How do you get a small protein to hold on to β-strands lined largely with glutamine, asparagine, serine and threonine? These groups already hydrogen-bond comfortably with water, so a binder has to replace that water with well-placed partners and make use of the scattered nonpolar patches. Here the target is a curlin-associated repeat-containing protein from Enterobacterales, and the binder is a 65-residue minibinder. All structures and binding outcomes below come from computational prediction, with nothing measured.

Target sequence: MKLWKIVAVSALVVSGSAFATSPGHGGGGSDHGHNPPTSTVPTFTATQWNSEIQIYQQGTANLANATQSGAQKSLTAISQDGYRNSAGTNQTGDGSLISVVQKGDYNGANVSQSANGSKVLVSQNGSGNYAQASQGANGSLTSITQVGTANLAYASQN

Starting binder: QNYGLIVNFRYRAYVRDPDGEVYPLAVRTVRLIFDDGAVLEIQRRAREQAARAGATLLLLRIREV

Backbone model:
Amino acid sequence: MKLWKIVAVSALVVSGSAFATSPGHGGGGSDHGHNPPTSTVPTFTATQWNSEIQIYQQGTANLANATQSGAQKSLTAISQDGYRNSAGTNQTGDGSLISVVQKGDYNGANVSQSANGSKVLVSQNGSGNYAQASQGANGSLTSITQVGTANLAYASQN
Amino acid sequence: QNYGLIVNFRYRAYVRDPDGEVYPLAVRTVRLIFDDGAVLEIQRRAREQAARAGATLLLLRIREV
Repeated sequence: MKLWKIVAVSALVVSGSAFATSPGHGGGGSDHGHNPPTSTVPTFTATQWNSEIQIYQQGTANLANATQSGAQKSLTAISQDGYRNSAGTNQTGDGSLISVVQKGDYNGANVSQSANGSKVLVSQNGSGNYAQASQGANGSLTSITQVGTANLAYASQN
Repeated sequence: QNYGLIVNFRYRAYVRDPDGEVYPLAVRTVRLIFDDGAVLEIQRRAREQAARAGATLLLLRIREV
């Protein structure tokens, strides 16, 4: 069974106890093909943690580099599926979300977020697309969606 | 945080085995210099952890502690 629900769950840890190596989870190390999705996995939100980086990668030669500097209760999530996609994020805002989803080949994203209570969403589907987002406006949404080949998008919100 | 200072990171890798099944590995804590390379180094370590389990790293969750 593939990672159909675990990838969608952003909050596997609700407190310090969620980092425990529970026998129910660790027991499937060598034969874990039929373990059901964790049915009670809590939904994680950035407000339950100081800050978290989540990096999902499927395929080959994808590059993700996420930096959180001084960010509190914030989440950066990078999801790459394909070949040689590249995502760089820098998050310093509190209570904020960066989400980068790249499907395909040679897509590039560069996101900088310093605003509080704000969201940056980048979704790229195709080949050779490049997105750059800079967000400094509190309580705001910056959203870039690219479909196709060799599209360039620049968004700046203050 | 404190660029250039030593910081504790806690991370958990989720891996996919050759049968296509996905499961979490044991949580790890690592002390690293906080700089632009810290998350890349955690990814390198998580890939080693996955390789020792005979699996491929699929999802990595990282926190500063």

In the starting model, the binder's fourth strand pairs with the target's strand from I53 to Q57, while its helix and nearby residues cover target A64 to S69. Each round modifies the parent sequence, meaning the best design so far. Residues belong to the binder unless I label them as the target's.

Round 1 is D36->N, and predicted binding is about the same. This loop residue hydrogen-bonds to target N65 through its backbone, which works with either the acid or the amide. The binder shifts position, but the parent sequence stays.

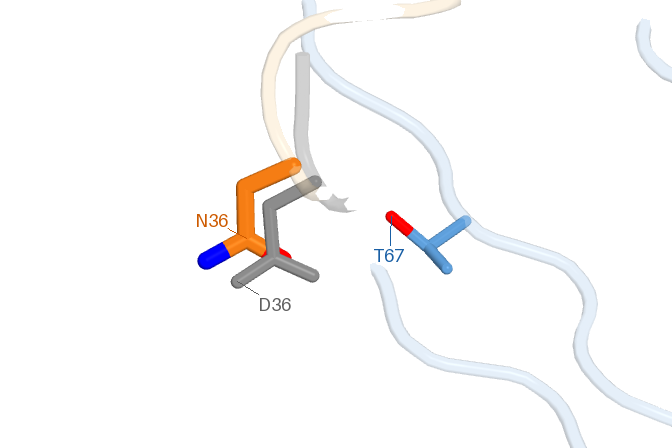
D36->N near target T67, with the old side chain in gray, the new one in orange and target residues in blue. In every panel, a dashed line is a polar contact in that particular model; the text follows the consensus of the predictions, so the two can differ.

Round 2 tries L57->N/R61->W/I62->K on the fourth strand, and predicted binding is far weaker. In the parent, L57 only grazes target Q57, R61 forms a salt bridge with target E52, and I62 lies against target I53 and pairs with its backbone. The variant has no reliable placement on the target. Putting a charged lysine against an isoleucine is a plausible problem, but the three substitutions cannot be separated.

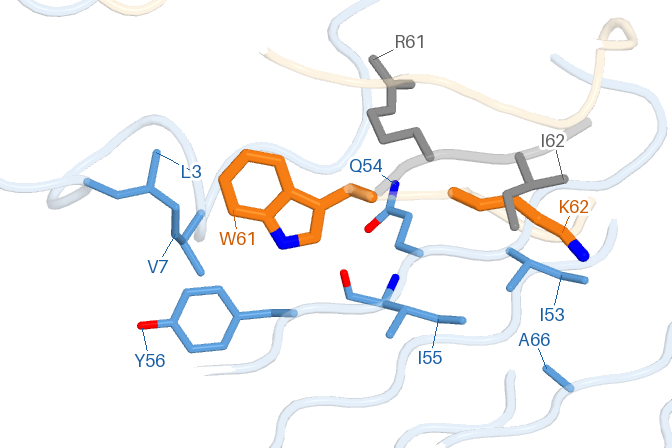
R61->W/I62->K laid onto the earlier design's pose, with target residues including I53, Q54 and I55.

With Q1->N in round 3, predicted binding hardly changes. The glutamine only brushes target S69, whereas the shorter amide hydrogen-bonds to it, and L58 picks up contact with target Q58. These additions bring no clear benefit, so the substitution is set aside.

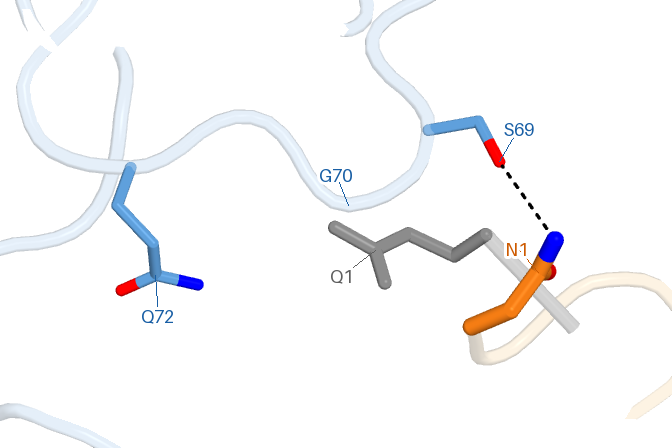
Q1->N beside target S69, G70 and Q72.

Round 4 makes F34->N on the third strand, and predicted binding is stronger. The phenylalanine rests on target T67 and S69, both small hydroxyl-bearing residues, while the asparagine hydrogen-bonds to the backbone of target Q68. An amide probably suits this polar patch better than a ring that covers it without supplying a partner.

As the binder resettles, Y3 comes to lie on target T67 and forms a backbone hydrogen bond with target S69, although Q43 loses its contact with target I55. This variant becomes the parent sequence.

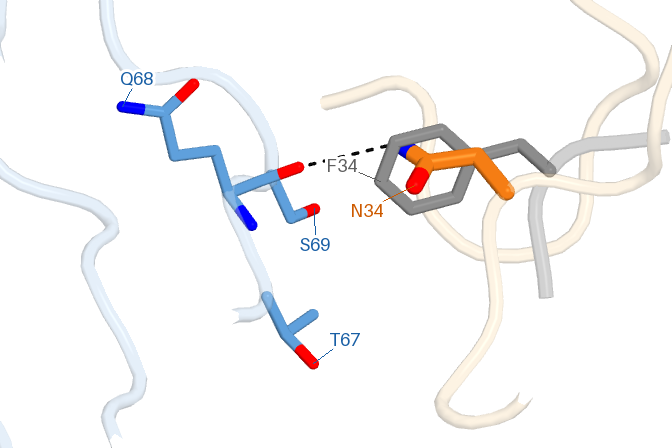
F34->N with target T67, Q68 and S69.

Y23->R, in round 5, leaves predicted binding essentially level. Neither side chain makes a lasting target contact from this second-strand position. Q43 returns to target I55, but the parent is unchanged.

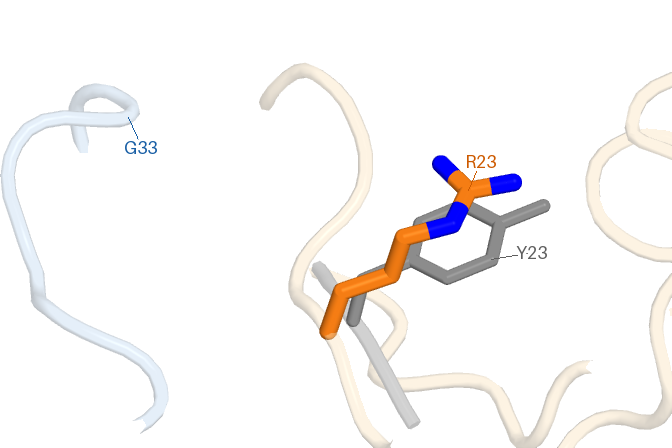
Y23->R near target G33.

Round 6 combines R16->K/E21->L/R61->K, with little effect on predicted binding. Position 16 gives up its hydrogen bond to target Q58, and position 21 remains off the interface. K61 lies against target E52 and Q54 without the arginine's salt bridge, which suggests that the charge pair is dispensable. None of these is kept.

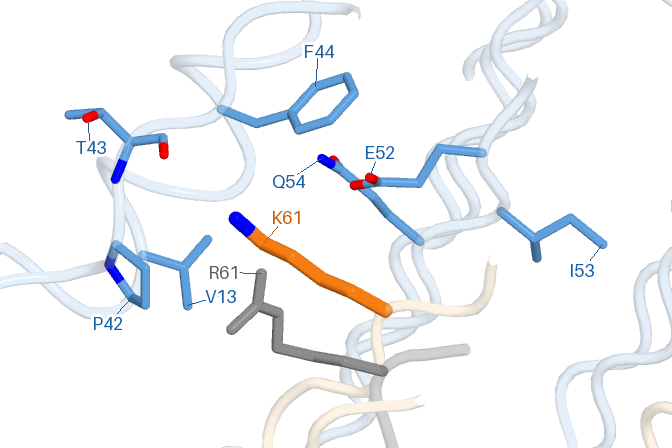
R61->K among target residues including F44, E52 and Q54.

For R16->Q/Y23->Q/P24->Q in round 7, predicted binding is again comparable. Q16 loses the bond to target Q58 and only skims target M1 and K5, while positions 23 and 24 have no stable contact before or after. Y14 and V22 now meet target W4, possibly offsetting the loss. The parent stays.

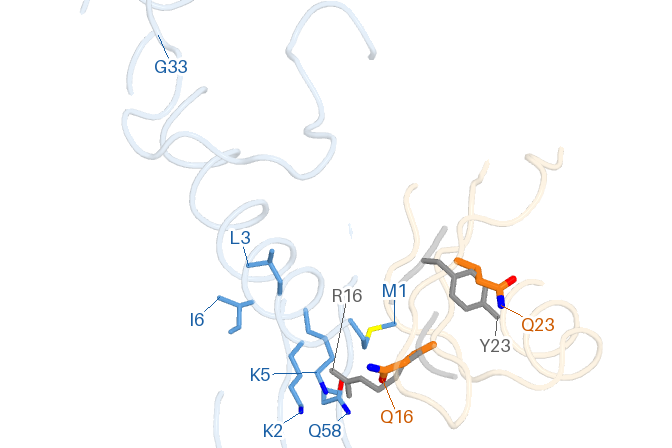
R16->Q/Y23->Q with target residues including M1, K5, G33 and Q58.

Round 8 brings Q1->N/E21->Q/D36->N, and predicted binding is stronger. In this parent Q1 already hydrogen-bonds to target S69, and N1 keeps that bond while nestling against the serine. N36 retains the backbone bond to target N65 and adds a hydrogen bond to target T67. Position 21 makes no steady contact either way, and Y3 loses its backbone bond to target S69.

Q1->N and D36->N were each neutral in the starting design, so the gain could reflect their combination, the presence of N34 or the removal of charge at position 21. All three substitutions go into the new parent sequence.

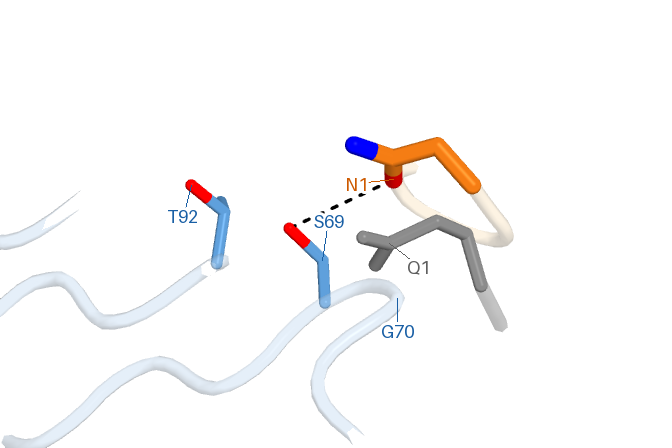
Q1->N with target S69, G70 and T92.

In round 9, Y14->E/Q21->E/N34->G makes predicted binding much weaker. Positions 14 and 21 have no lasting target contacts in either version, but G34 loses the bond to the backbone of target Q68. Nearby, N1 no longer lies against target S69, Y3 leaves target T67, and N36 loses its bond to that threonine. Glycine may loosen the strand supporting this patch, though the added glutamates could also contribute. The variant is dropped.

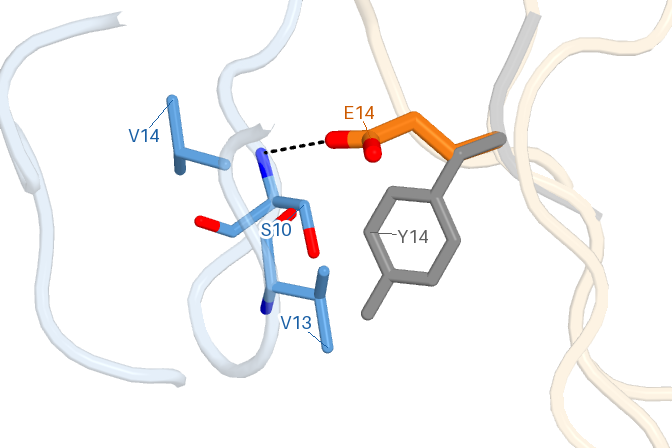
Y14->E near target S10, V13 and V14, with the old binder laid onto the new pose.

Round 10 tests Y23->E, and predicted binding holds steady. The tyrosine touches target H32 in the current parent, and the glutamate finds no regular partner. That loop contact seems to be worth little, and the parent is retained.

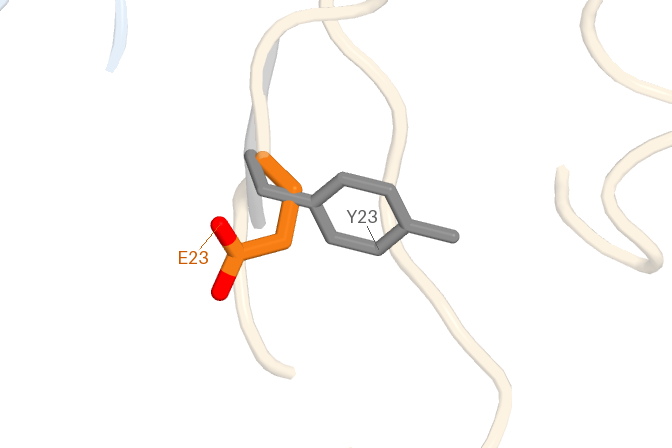
Y23->E with the old binder laid onto the new pose and no target residue close enough to draw.

Predicted binding is also similar with E64->Y in round 11. At the end of the fourth strand, a backbone hydrogen bond to target N50 gives way to a bond with the backbone of target A71, while N1 loses its bond to target S69. This looks like an even trade, and it is not adopted.

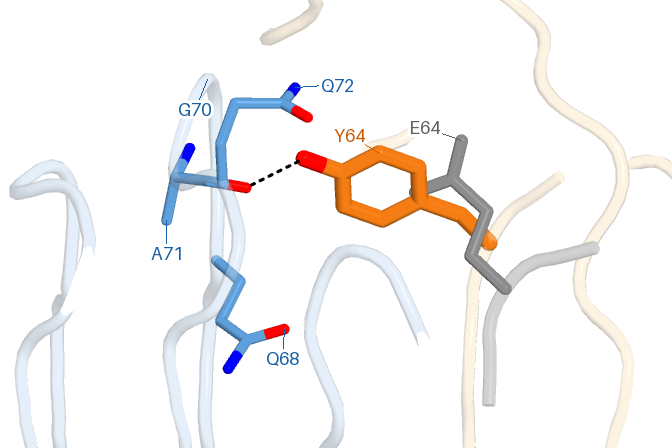
E64->Y beside target Q68, G70, A71 and Q72.

Round 12 changes three loop residues, N2->Y/A26->T/D35->E, and predicted binding is weaker. N2 lightly touches target Q68 to G70 and D35 grazes target T67, but their larger replacements hold no contact. Position 26 stays clear of the target.

The bigger changes are next door: N1 moves from its bond with target S69 to target G70 and A71, N34 releases target Q68, and N36 loses its backbone bond to target N65. The extra bulk may push the polar patch out of alignment. The parent stands.

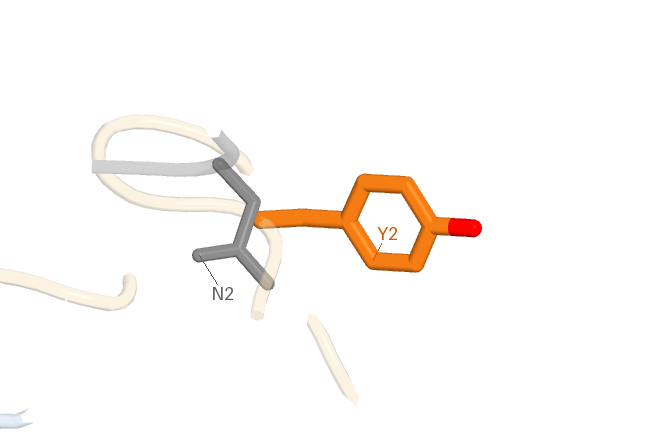
N2->Y with the old binder laid onto the new pose and no target residue within drawing range.

L60->N is the only substitution in round 13, and predicted binding is far weaker. The backbone pairing with target I55 survives, but the binder shifts, breaking the bonds from N1 to target S69 and from Q43 to the backbone of target A64. My inference is that the leucine helps hold the strand and helix in place through nonpolar packing, which the similarly sized but polar asparagine cannot provide. L60 stays.

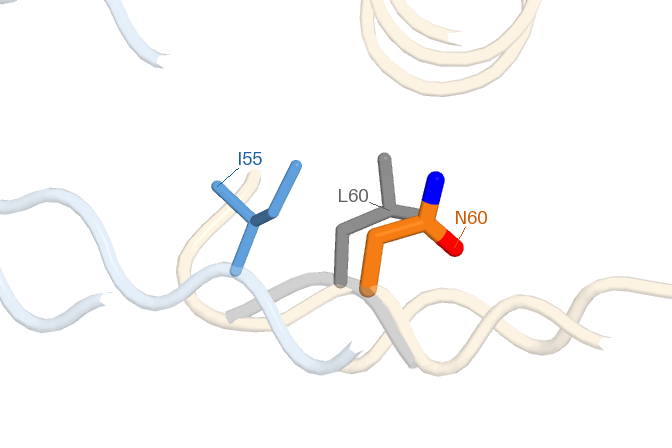
L60->N next to target I55.

Round 14, N1->L/Y3->H/Q21->E, gives weaker predicted binding. L1 has no side-chain group to hydrogen-bond with target S69 and loses contact, and H3 no longer covers target T67 and S69 as the tyrosine does. Position 21 still has no steady partner. The loosened N-terminus is a likely cause, although the restored glutamate cannot be ruled out. These substitutions are discarded.

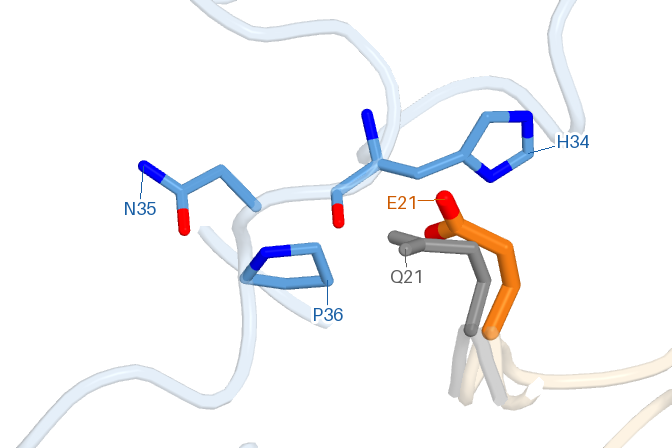
Q21->E near target H34, N35 and P36.

With R16->Q/Q21->R/Y23->R in round 15, predicted binding is roughly unchanged. The hydrogen bond from position 16 to target Q58 fades to a glancing touch, position 23 leaves target H32, and position 21 gains nothing. These peripheral contacts again appear optional, and the parent carries on.

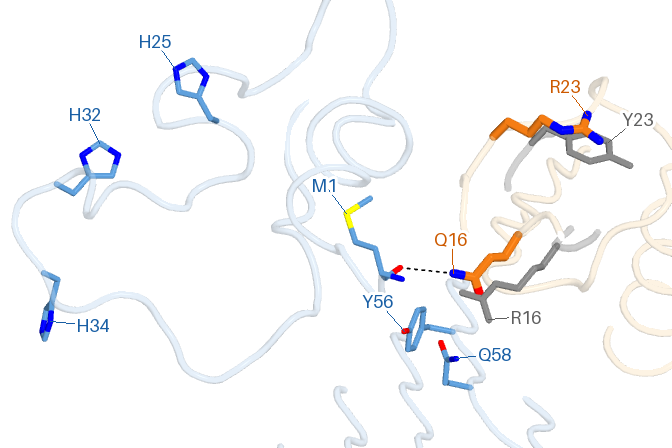
R16->Q/Y23->R with target residues including H25, H32 and Q58.

Round 16 is R61->I, and predicted binding stays about level. The arginine touches target W4 and forms the salt bridge with target E52. Isoleucine cannot pair charges, but it rests against target E52 and F19, and Y14 also reaches that phenylalanine. Nonpolar contact may compensate for the lost bridge, though the result does not displace the parent.

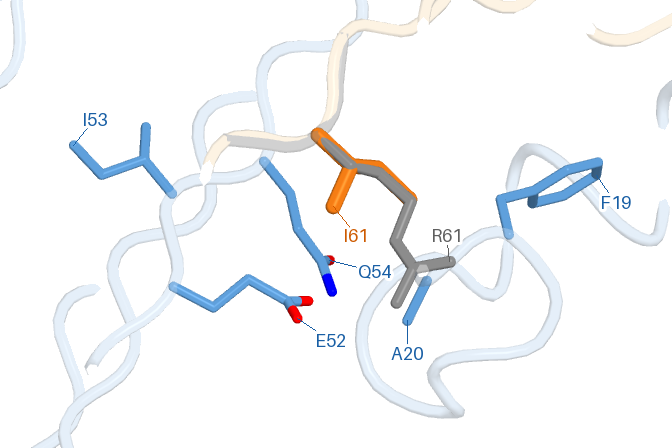
R61->I with target F19, A20, E52, I53 and Q54, with the old binder laid onto the new pose.

In round 17, Q21->N/L58->N/R61->L leaves predicted binding weaker. N58 keeps the leucine's contact with target Y56 and its backbone pairing with target Q57, and position 21 remains unengaged. L61 trades target W4 and E52 for target Q54, and R16 loses its bond to target Q58.

Both the salt bridge and the R16 bond were lost without penalty in other rounds, so the contacts do not fully explain this result. An amide may be a poorer neighbor than leucine for the ring of target Y56, but that substitution is not tested alone.

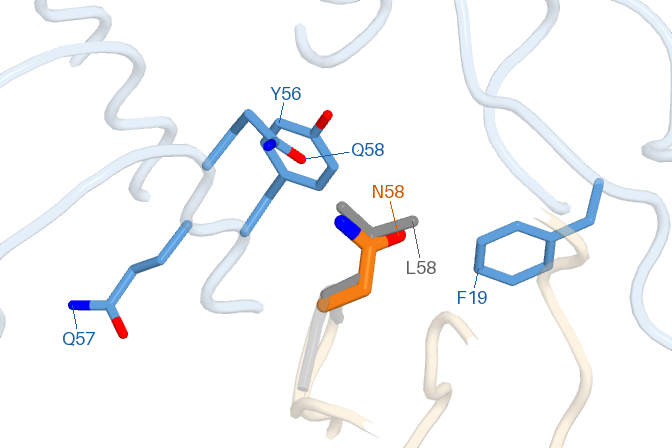
L58->N with target F19, Y56, Q57 and Q58.

The best design overall is the parent from round 8, carrying Q1->N/E21->Q/F34->N/D36->N. Its predicted binding is far stronger than that of the starting binder, and its interface is modelled with confidence.

Final binder: NNYGLIVNFRYRAYVRDPDGQVYPLAVRTVRLINDNGAVLEIQRRAREQAARAGATLLLLRIREV

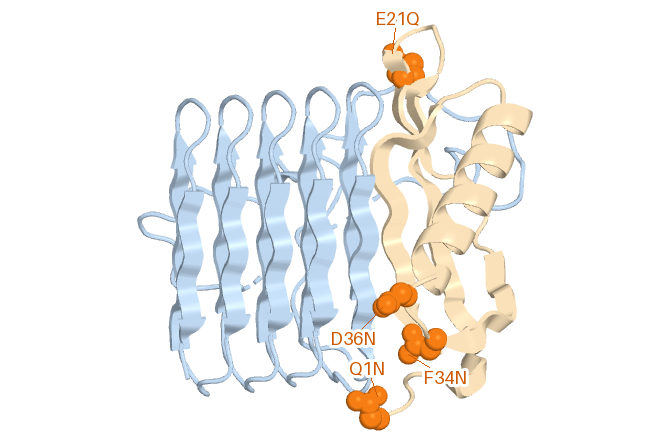
The whole final complex, with the target in pale blue, the binder in pale orange and side chains that differ from the start as orange spheres.

For this target, the predictions favor a paired strand with nonpolar side chains, alongside a patch of short amides. L58, L60 and I62 pair with the backbones of target Q57, I55 and I53, with the clearest evidence for keeping leucine at 60. On the helix, Q43 and R47 hydrogen-bond to target A64 and Q57, though neither is varied here.

Across target N65 to S69, the favored arrangement is asparagine at 1, 34 and 36, with Y3 lying over target T67 and S69. Only N34 shows a benefit on its own. Positions 16, 23 and 64 are more forgiving, and position 61 accepts isoleucine despite losing its salt bridge.

The predictions argue against asparagine at 60 and phenylalanine at 34. Because they were tested only in combination, the other warnings are more tentative: avoid polar replacements at 57, 58 and 62, glycine at 34, extra bulk at 2 and 35, and changes that pull positions 1 and 3 away from the target's hydroxyl-rich patch.